Target, a bacterial putative pre-16S rRNA nuclease: MRLLGLDYGTRRIGVAVSDELAITAQSLCVIVRKTTAADLDKIAGIARERGVSAIVIGYPRRLDGTEGVECERVMRFAGCLESRCGLPVIVWDERFTTRDAEALLLEADMSRKKRKKVIDRVAAALILQGYMDSIKDTPTASRTGDEDS

Starting antibody Fv: VH: DVQLQESGPSLVKPSQTLSLTCSVTGDSMSSGSWSWIRKFPGNRLEYMGYVFPSGFPRYNPSLKSRISITRDTSKNQYYLDLNSVTTEDTATYYCANGGLEYWGQGTLVTVSA VL: DIVLTQSPATLSVTPGNSVSLSCRASQSIEDNLHWYQQKSHESPRLLIKFASERESGIPSRFSGSGSGTDFTLSINSVETEDFGMYFCQQHALGRSTFGGGTKLEIK

Folding the sequences together gives this model.
């Protein structure tokens, strides 16, 4: 069961892919956004080529748990993506992905600037890895992106 | 060319289950998701839900307690079951692909005593 | 829920003239707005996807514009085959909605 991970940004979409057993995520590429239709076509092509069974997309809640306009944009893109790819799209709360990665990098004594650069370069892989790690444990409501708090 | 065709009863009594079949030709059901939509008298369209090739469905929340969408990939068919119908469920029912690019011809289902 | 409001409800036009149909979203949906035509006794047909992208096989007299909350379908030089219902539609994960429709009829 291979998964695709997406970091949906305003100018770029980061793409990651898992191994066939969904254990390890790796960065794959970055899509420079054009039209929505072109972006969806490119993701659909990658998903078909890699034989993925589901797509995980980051859900950018604010740190206090509230939703902004970016969350609504993700939900719309995910809906179009499900229609275009015919694959389930799972939203994953980015607060938990960024926090876990930052905590690890703090233990490595990295400066704030260095930590941000590392996270920005691999955000899609961190999103995908966070989701895959969560399905090995007992699920909680906060990991599905449905939580309002 | 992808073709979809609805089949099933044109008349259903209140409190019964409305059951429809969509037959898909020209594409495999494994290629994407497959939808049900209905059009009420007065031209209002309502998106009902869809099913993935795996059998996982997504439903319009307004119908969640009454709707079931299932599929049989070996027959290249998918199905709508709408439970506990009332006269307000009288509509033309359409099947369509997930992107709503290809639609069936529609089948009118009347709910009446 | 995102509400799509179409106006006018009915539009009467003489063939050869041009028309514009309006769809307004209750909140920004960017370019995620699609237009369908439904003639009598036919199924809906996709005309325009993503606000402005004409579907293959759709005549060039059909065009779409807008983004955010306000969208327009334009038909340049209406032909007799164009009469029928027009719907706008948006799709988001977990919910898809249609506008109430505009009936285009011969004047």
């Amino acid at each position: 069961m291979r998964l695709l991970g997406l970091d949906y940004g305003t100018r770029r979409i980061g793409v990651a892919v898992s191994d066939e057993l969904a254990i390890t995520a790796q960065s794959l590429c970055v899509i420079v956004r054009k039209t929505t239709a072109a972006d969806l076509d490119k993701i659909a092509g990658i998903a078909r080529e890699r034989g993925v069974s589901a797509i995980v997309i980051g859900y950018p809640r604010r740190l206090d748990g509230t939703e902004g306009v970016e969350c609504e944009r993700v939900m719309r893109f995910a809906g179009c993506l499900e229609s275009r790819c015919g694959l389930p799209v799972i939203v994953w709360d980015e607060r938990f992905t960024t926090r876990d990665a930052e905590a690890l990098l703090l233990e490595a004594d990295m400066s704030r600037k260095k930590r941000k650069k590392v996270i920005d370069r691999v955000a899609a892989a961190l999103i995908l890895q966070g989701y895959m790690d969560s399905i090995k444990d007992t699920p909680t409501a906060s990991r599905t992106g449905d939580e309002d708090s | 060319d992808v073709q979809l065709q609805e089949s099933g009863p044109s008349l259903v009594k209140p409190s019964q289950t409305l059951s429809l079949t969509c037959s898909v030709t020209g594409d495999s059901m494994s290629s994407g998701s497959w939808s049900w939509i209905r059009k009420f008298p007065g031209n209002r369209l309502e998106y009902m839900g869809y099913v993935f090739p795996s059998g996982f469905p997504r439903y319009n929340p307004s119908l969640k307690s009454r709707i079931s969408i299932t599929r049989d990939t070996s027959k290249n068919q998918y199905y709508l079951d709408l439970n506990s119908v009332t006269t307000e469920d009288t509509a033309t029912y359409y099947c369509a692909n997930g992107g709503l690019e290809y639609w069936g011809q529609g089948t009118l289902v009347t709910v009446s005593a | 829920d995102i509400v799509l409001t179409q106006s006018p409800a009915t539009l009467s036009v003489t063939p050869g003239n041009s028309v514009s149909l309006s769809c307004r979203a209750s909140q920004s949906i960017e370019d995620n707005l699609h237009w369908y035509q439904q003639k009598s006794h036919e199924s809906p047909r996709l005309l325009i996807k993503f606000a402005s992208e004409r579907e293959s096989g759709i005549p060039s007299r059909f065009s779409g514009s807008g983004s955010g909350t306000d969208f327009t379908l334009s038909i340049n030089s209406v032909e007799t085959e164009d009469f029928g219902m027009y719907f706008c539609q948006q799709h988001a994960l977990g919910r898809s909605t249609f506008g109430g429709g505009t009936k285009l009829e011969i004047k």

The site centred on the target helix spanning Glu72 to Ser83, flanked by helical residues Thr36, Ala37 and Leu40 and by the Gly86–Pro88 loop. Antibody residues are marked HC (heavy chain) or LC (light chain) and numbered sequentially along each chain; unmarked residues are the target's. All structures and binding outcomes here were predicted, and none was measured.

The first variant changed HC Phe52 to Leu in CDR-H2, where the ring lay against Glu82, Gly86, Leu87 and Pro88. Predicted binding was sharply reduced, and no reliable complex emerged. Leucine probably could not cover the loop as a broad, flat ring did.

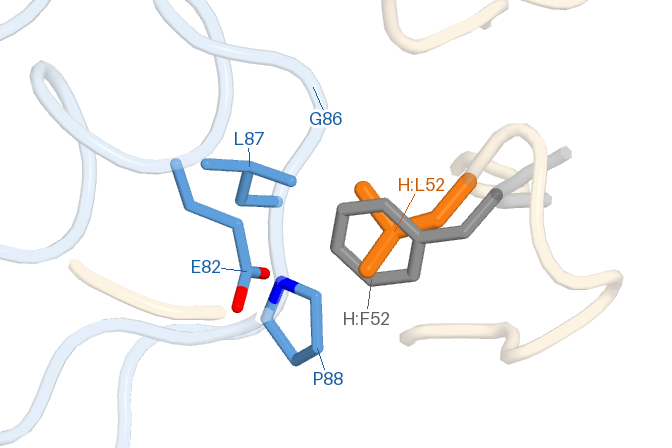
HC Phe52 to Leu beside Glu82 and Gly86–Pro88, with the old side chain gray, the new one orange and target residues blue. In every panel, a dashed line is a polar contact in that particular model; only those that persist from model to model count as bonds in the text.

In CDR-L2, LC Phe50 to Asn was paired with LC Glu53 to Phe. The original phenylalanine contacted Thr36, Ala37, Leu40 and Cys80, while the glutamate only grazed Thr35 and Ala37. This variant ranked far lower, with an uncertain binding mode. Stripping the ring from a largely nonpolar patch was the likelier cause, though the mutations were not separated.

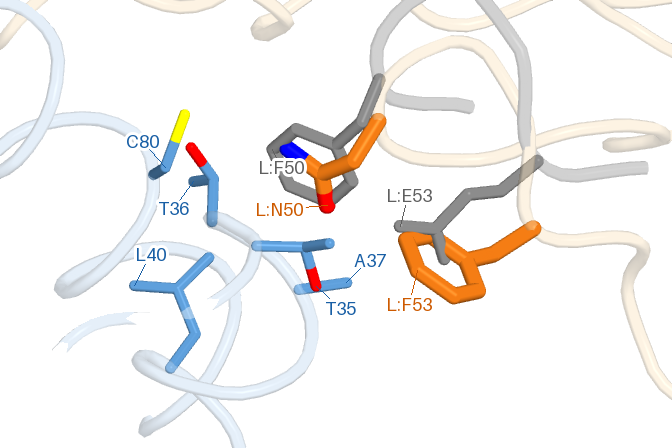
LC Phe50 to Asn and LC Glu53 to Phe near Thr36, Ala37, Leu40 and Cys80.

HC Tyr50 to Phe removed the hydroxyl from a CDR-H2 residue that touched and hydrogen-bonded to Glu82. Predicted binding fell steeply, and the antibody could not be placed reliably. The carboxylate apparently needed its hydrogen-bond donor.

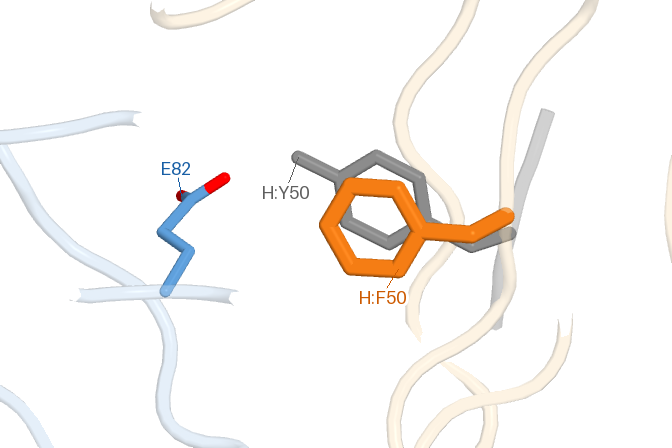
HC Tyr50 to Phe beside Glu82.

LC Asn32 to Thr altered a CDR-L1 residue in faint contact with Arg76 and Cys80. The variant ranked higher and became the working design. Threonine rested against Cys80, whose nonpolar side chain may have preferred a methyl group to an amide. The HC Gly99 backbone also gained a hydrogen bond to Ser83.

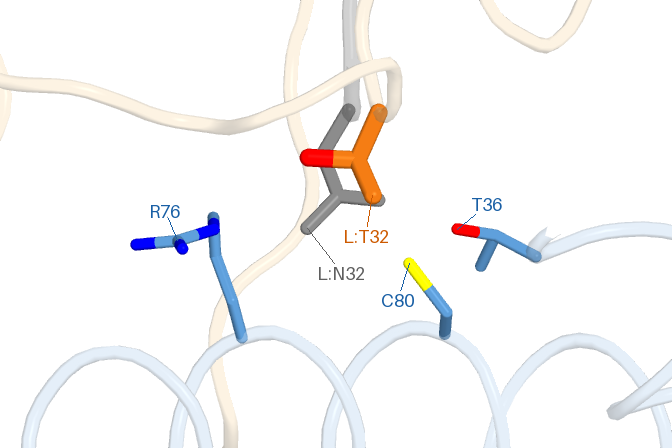
LC Asn32 to Thr among Thr36, Arg76 and Cys80.

That CDR-H3 glycine was mutated next, HC Gly99 to Arg. Predicted binding was essentially unchanged, so glycine stayed. The backbone bond to Ser83 gave way to contact with Arg84, and HC Phe56 settled against Pro88. Repulsion between the arginines may have offset the added packing.

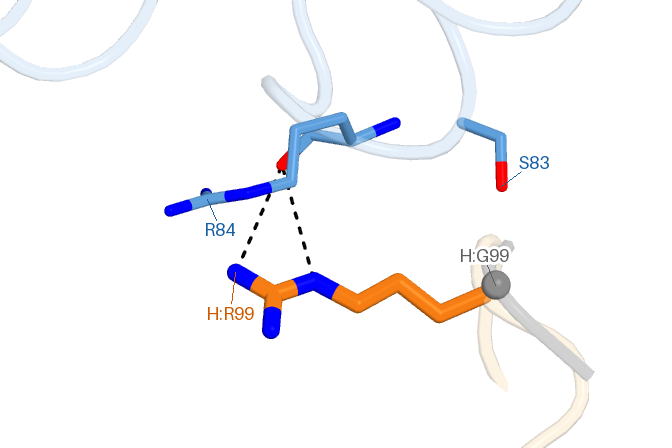
HC Gly99 to Arg near Ser83 and Arg84.

Another variant combined HC Gly32 to Glu, at a CDR-H1 position skimming Gly86, with LC Thr32 to His, at the Cys80 contact. It ranked far below the working design and gave no dependable complex. Either larger side chain could have crowded the interface.

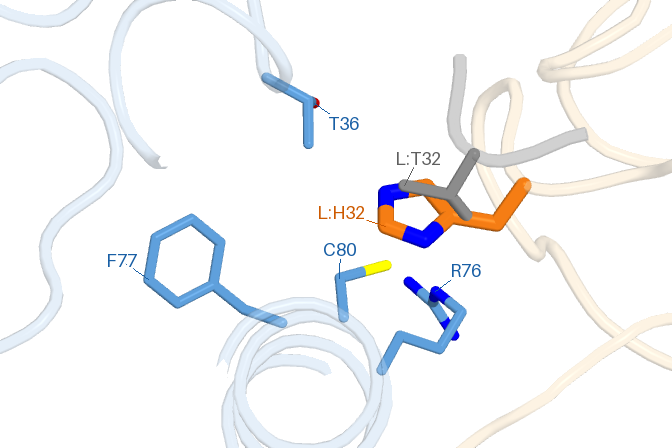
LC Thr32 to His among Thr36, Arg76, Phe77 and Cys80.

In CDR-L3, LC Leu93 to Lys replaced a residue that lay on Met75, Ala78, Gly79 and Glu82 and shared a backbone hydrogen bond with Met75. Predicted binding was greatly reduced, leaving the orientation unresolved. Despite nearby Glu82, this mostly nonpolar surface probably accommodated a charge poorly.

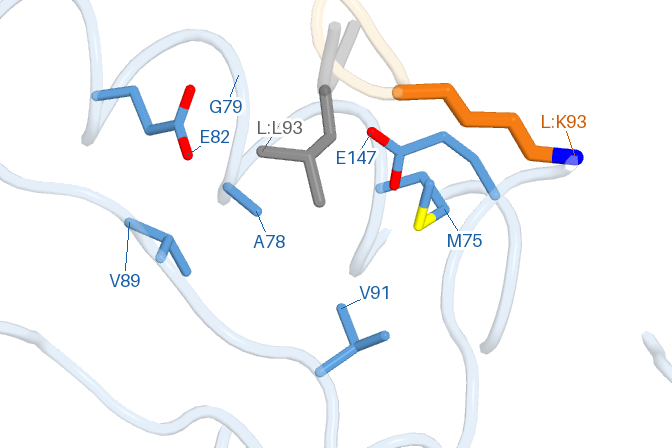
LC Leu93 to Lys, overlaid on the earlier design's pose, near Met75, Ala78, Gly79 and Glu82.

LC Leu93 to Ile put a differently branched side chain on the same surface. This improved predicted binding and was carried forward. Isoleucine kept the backbone bond and the contacts with Met75, Ala78 and Glu82, but left Gly79. Elsewhere, LC Glu30 packed against Arg73 and HC Gly99 lost its bond to Ser83. A better shape match was plausible, though the contacts did not clearly explain the gain.

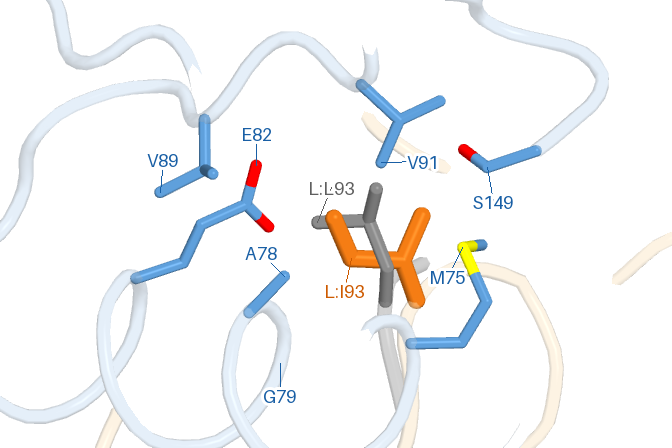
LC Leu93 to Ile near Met75, Ala78, Gly79 and Glu82.

HC Gly98 to Leu added a side chain where the CDR-H3 backbone hydrogen-bonded to Ser83. The ranking held about level, and the mutation was left out. Leucine lay against Glu82 and Ser83, and HC Ser33 bonded to the Gly86 backbone, perhaps just compensating for the glycine's lost bond.

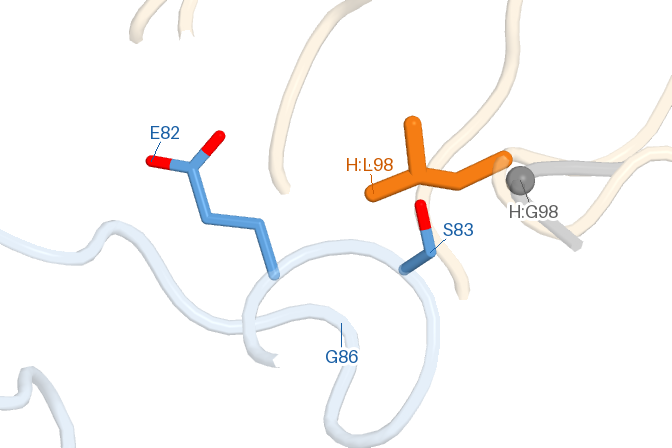
HC Gly98 to Leu near Glu82, Ser83 and Gly86.

HC Gly99 to Val, at a position now only brushing Ser83, came with LC Asp31 to Phe, which replaced a CDR-L1 hydrogen-bond partner of Thr36. Together they reduced predicted binding severely. Valine reached Ser83, but phenylalanine found no lasting contact. Since HC position 99 had tolerated arginine, the lost Thr36 bond was the stronger suspect, although valine's branching might also have strained the loop.

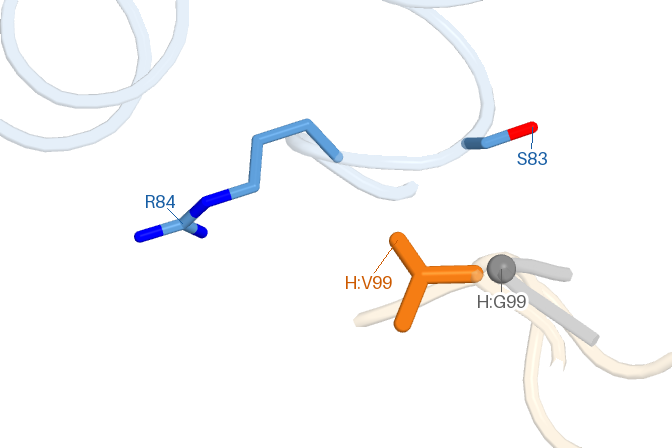
HC Gly99 to Val near Ser83 and Arg84.

LC Gln27 to Asn shortened a CDR-L1 side chain that scarcely reached Glu72. Predicted binding hardly moved, and glutamine remained. Asparagine made no persistent target contact, suggesting that this edge contributed little.

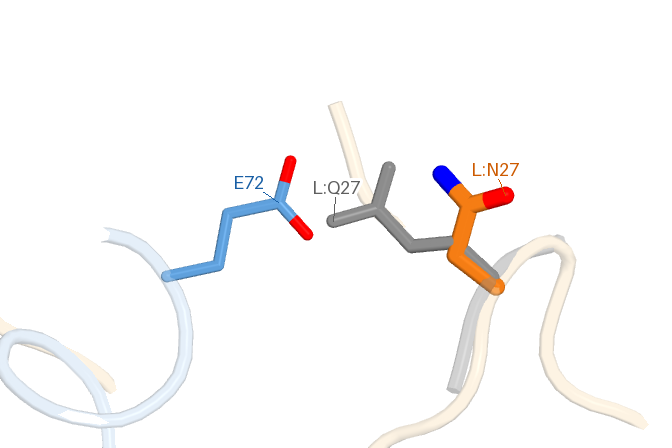
LC Gln27 to Asn near Glu72.

LC Thr32 to Ile was then joined with LC His91 to Gln in CDR-L3; the old residues contacted Cys80 and Gly79, respectively. Predicted binding improved, and both mutations entered the working design. Isoleucine spanned Thr36, Arg76 and Cys80. Glutamine lay along Gly79 and Cys80 and hydrogen-bonded to the Gly79 backbone and to Ser83, while HC Gly98 lost its Ser83 bond. Wider packing, the new hydrogen bonds or both could have helped.

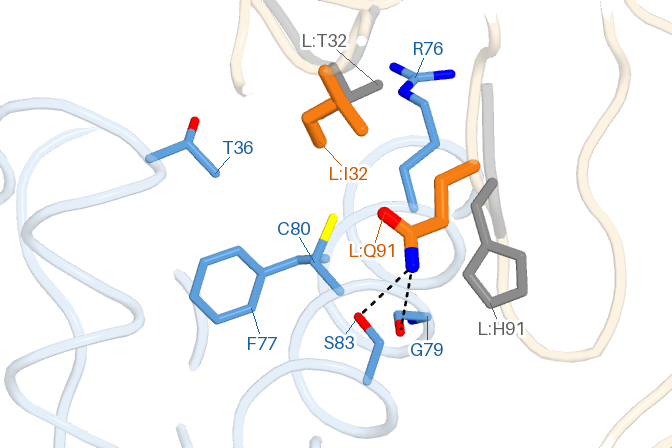
LC Thr32 to Ile and LC His91 to Gln among Thr36, Arg76, Gly79, Cys80 and Ser83.

HC Gly98, now in only marginal contact with Ser83, was changed to Lys. The variant ranked much lower. Yet lysine contacted Glu82 and Ser83 and bonded to Ser83 and the Gly79 backbone, while LC Ile93 reached Val89. These contacts did not explain the drop. Leucine had been tolerated here earlier, so burying a charge or competing for the partners of LC Gln91 may have been the cost.

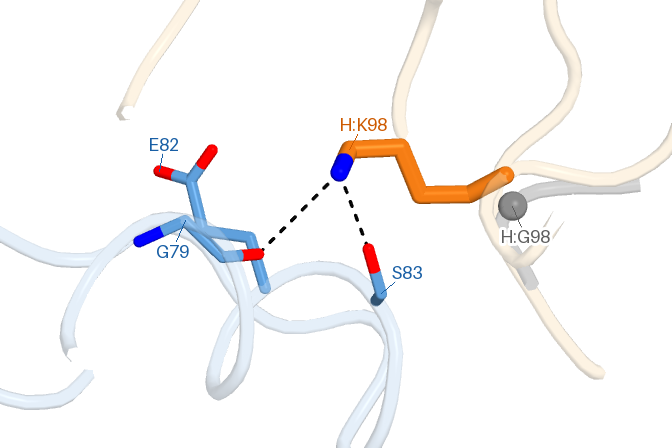
HC Gly98 to Lys near Gly79, Glu82 and Ser83.

HC Phe56 to Leu replaced a CDR-H2 ring at the fringe of Pro88. Predicted binding stayed about the same, and phenylalanine was kept. Leucine met Pro88 and LC Ile93 touched Val89, but LC Ile32 slipped off Thr36, apparently an even trade.

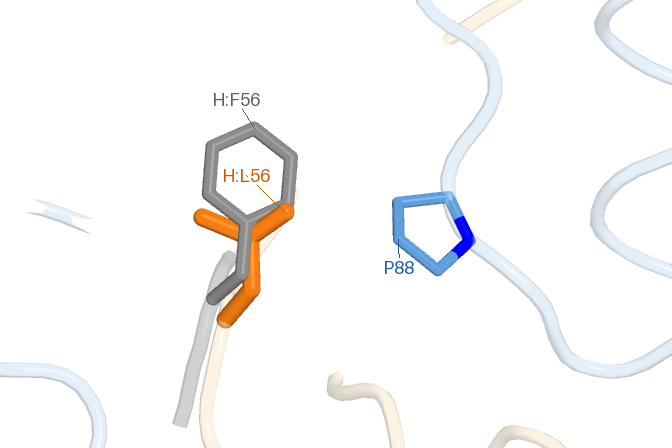
HC Phe56 to Leu beside Pro88.

HC Gly32 to Ala, at the glancing Gly86 contact, was combined with HC Phe52 to Leu, again removing the ring from Glu82 and the loop. The pair ranked lower. Alanine touched Ser83 and Arg84, and small gains appeared elsewhere, including a restored bond from HC Gly98 to Ser83. Leucine, however, no longer reached Leu87, consistent with the earlier suggestion that the loop preferred a ring.

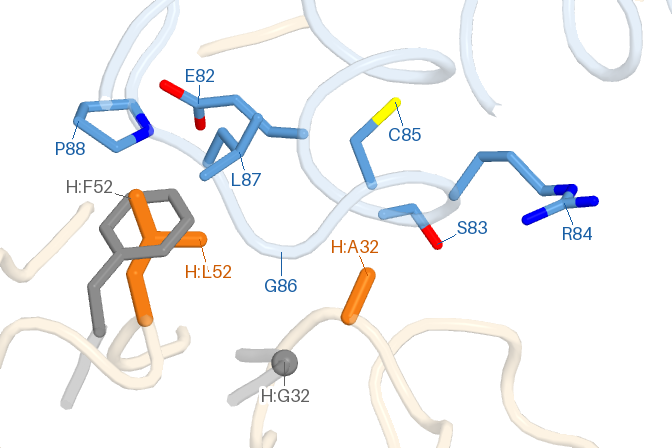
HC Gly32 to Ala and HC Phe52 to Leu along Glu82–Pro88.

LC Gln91 to His restored the starting residue where glutamine engaged Gly79, Cys80 and Ser83, leaving LC Ile32 in place. Predicted binding was strongly reduced. Histidine kept only the Gly79 contact and formed neither hydrogen bond, and HC Arg58 lost its packing against Glu82. This isolated glutamine's value alongside LC Ile32, probably because its flexible amide could reach both polar partners. Isoleucine's own contribution remained unproven.

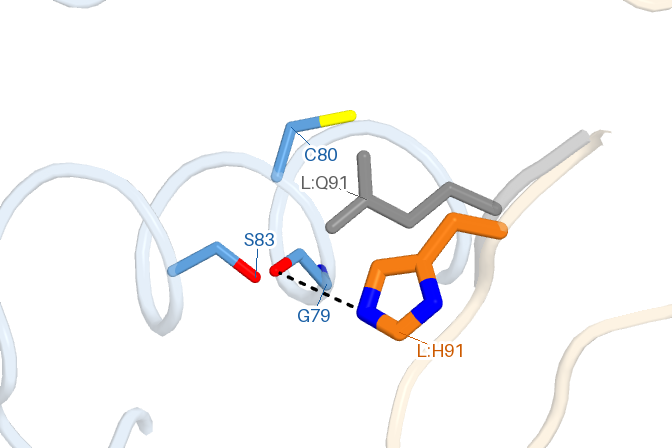
LC Gln91 to His near Gly79, Cys80 and Ser83.

The best design carried LC Asn32 to Ile (by way of Thr), LC His91 to Gln and LC Leu93 to Ile. It ranked far higher than the starting antibody, with a confidently predicted interface.

Final antibody Fv: VH: DVQLQESGPSLVKPSQTLSLTCSVTGDSMSSGSWSWIRKFPGNRLEYMGYVFPSGFPRYNPSLKSRISITRDTSKNQYYLDLNSVTTEDTATYYCANGGLEYWGQGTLVTVSA VL: DIVLTQSPATLSVTPGNSVSLSCRASQSIEDILHWYQQKSHESPRLLIKFASERESGIPSRFSGSGSGTDFTLSINSVETEDFGMYFCQQQAIGRSTFGGGTKLEIK

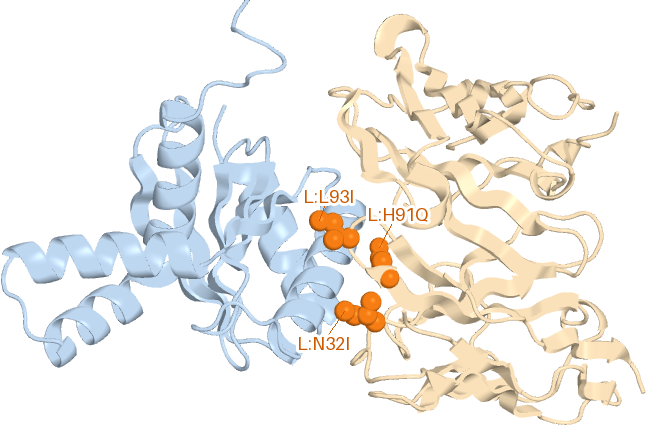
The final complex, with the target pale blue, the antibody pale orange and side chains differing from the start as orange spheres.

Overall, the predictions favored nonpolar packing combined with well-placed hydrogen bonds. Glu82 wanted the hydroxyl of HC Tyr50 and also formed a salt bridge with HC Arg58, which was never varied. The Gly86–Pro88 loop preferred an aromatic ring at HC 52. Gly79 and Ser83 favored glutamine at LC 91, while Met75 and Ala78 favored isoleucine at LC 93. Cys80 suited a branched, uncharged residue at LC 32. On evidence from paired mutations only, the patch around Leu40 appeared to want LC Phe50, and Thr36 its bond from LC Asp31. The changes to avoid were removing these rings or hydrogen-bond partners and placing lysine against the central helix at LC 93 or HC 98. Extra contacts at the margins brought no predicted benefit.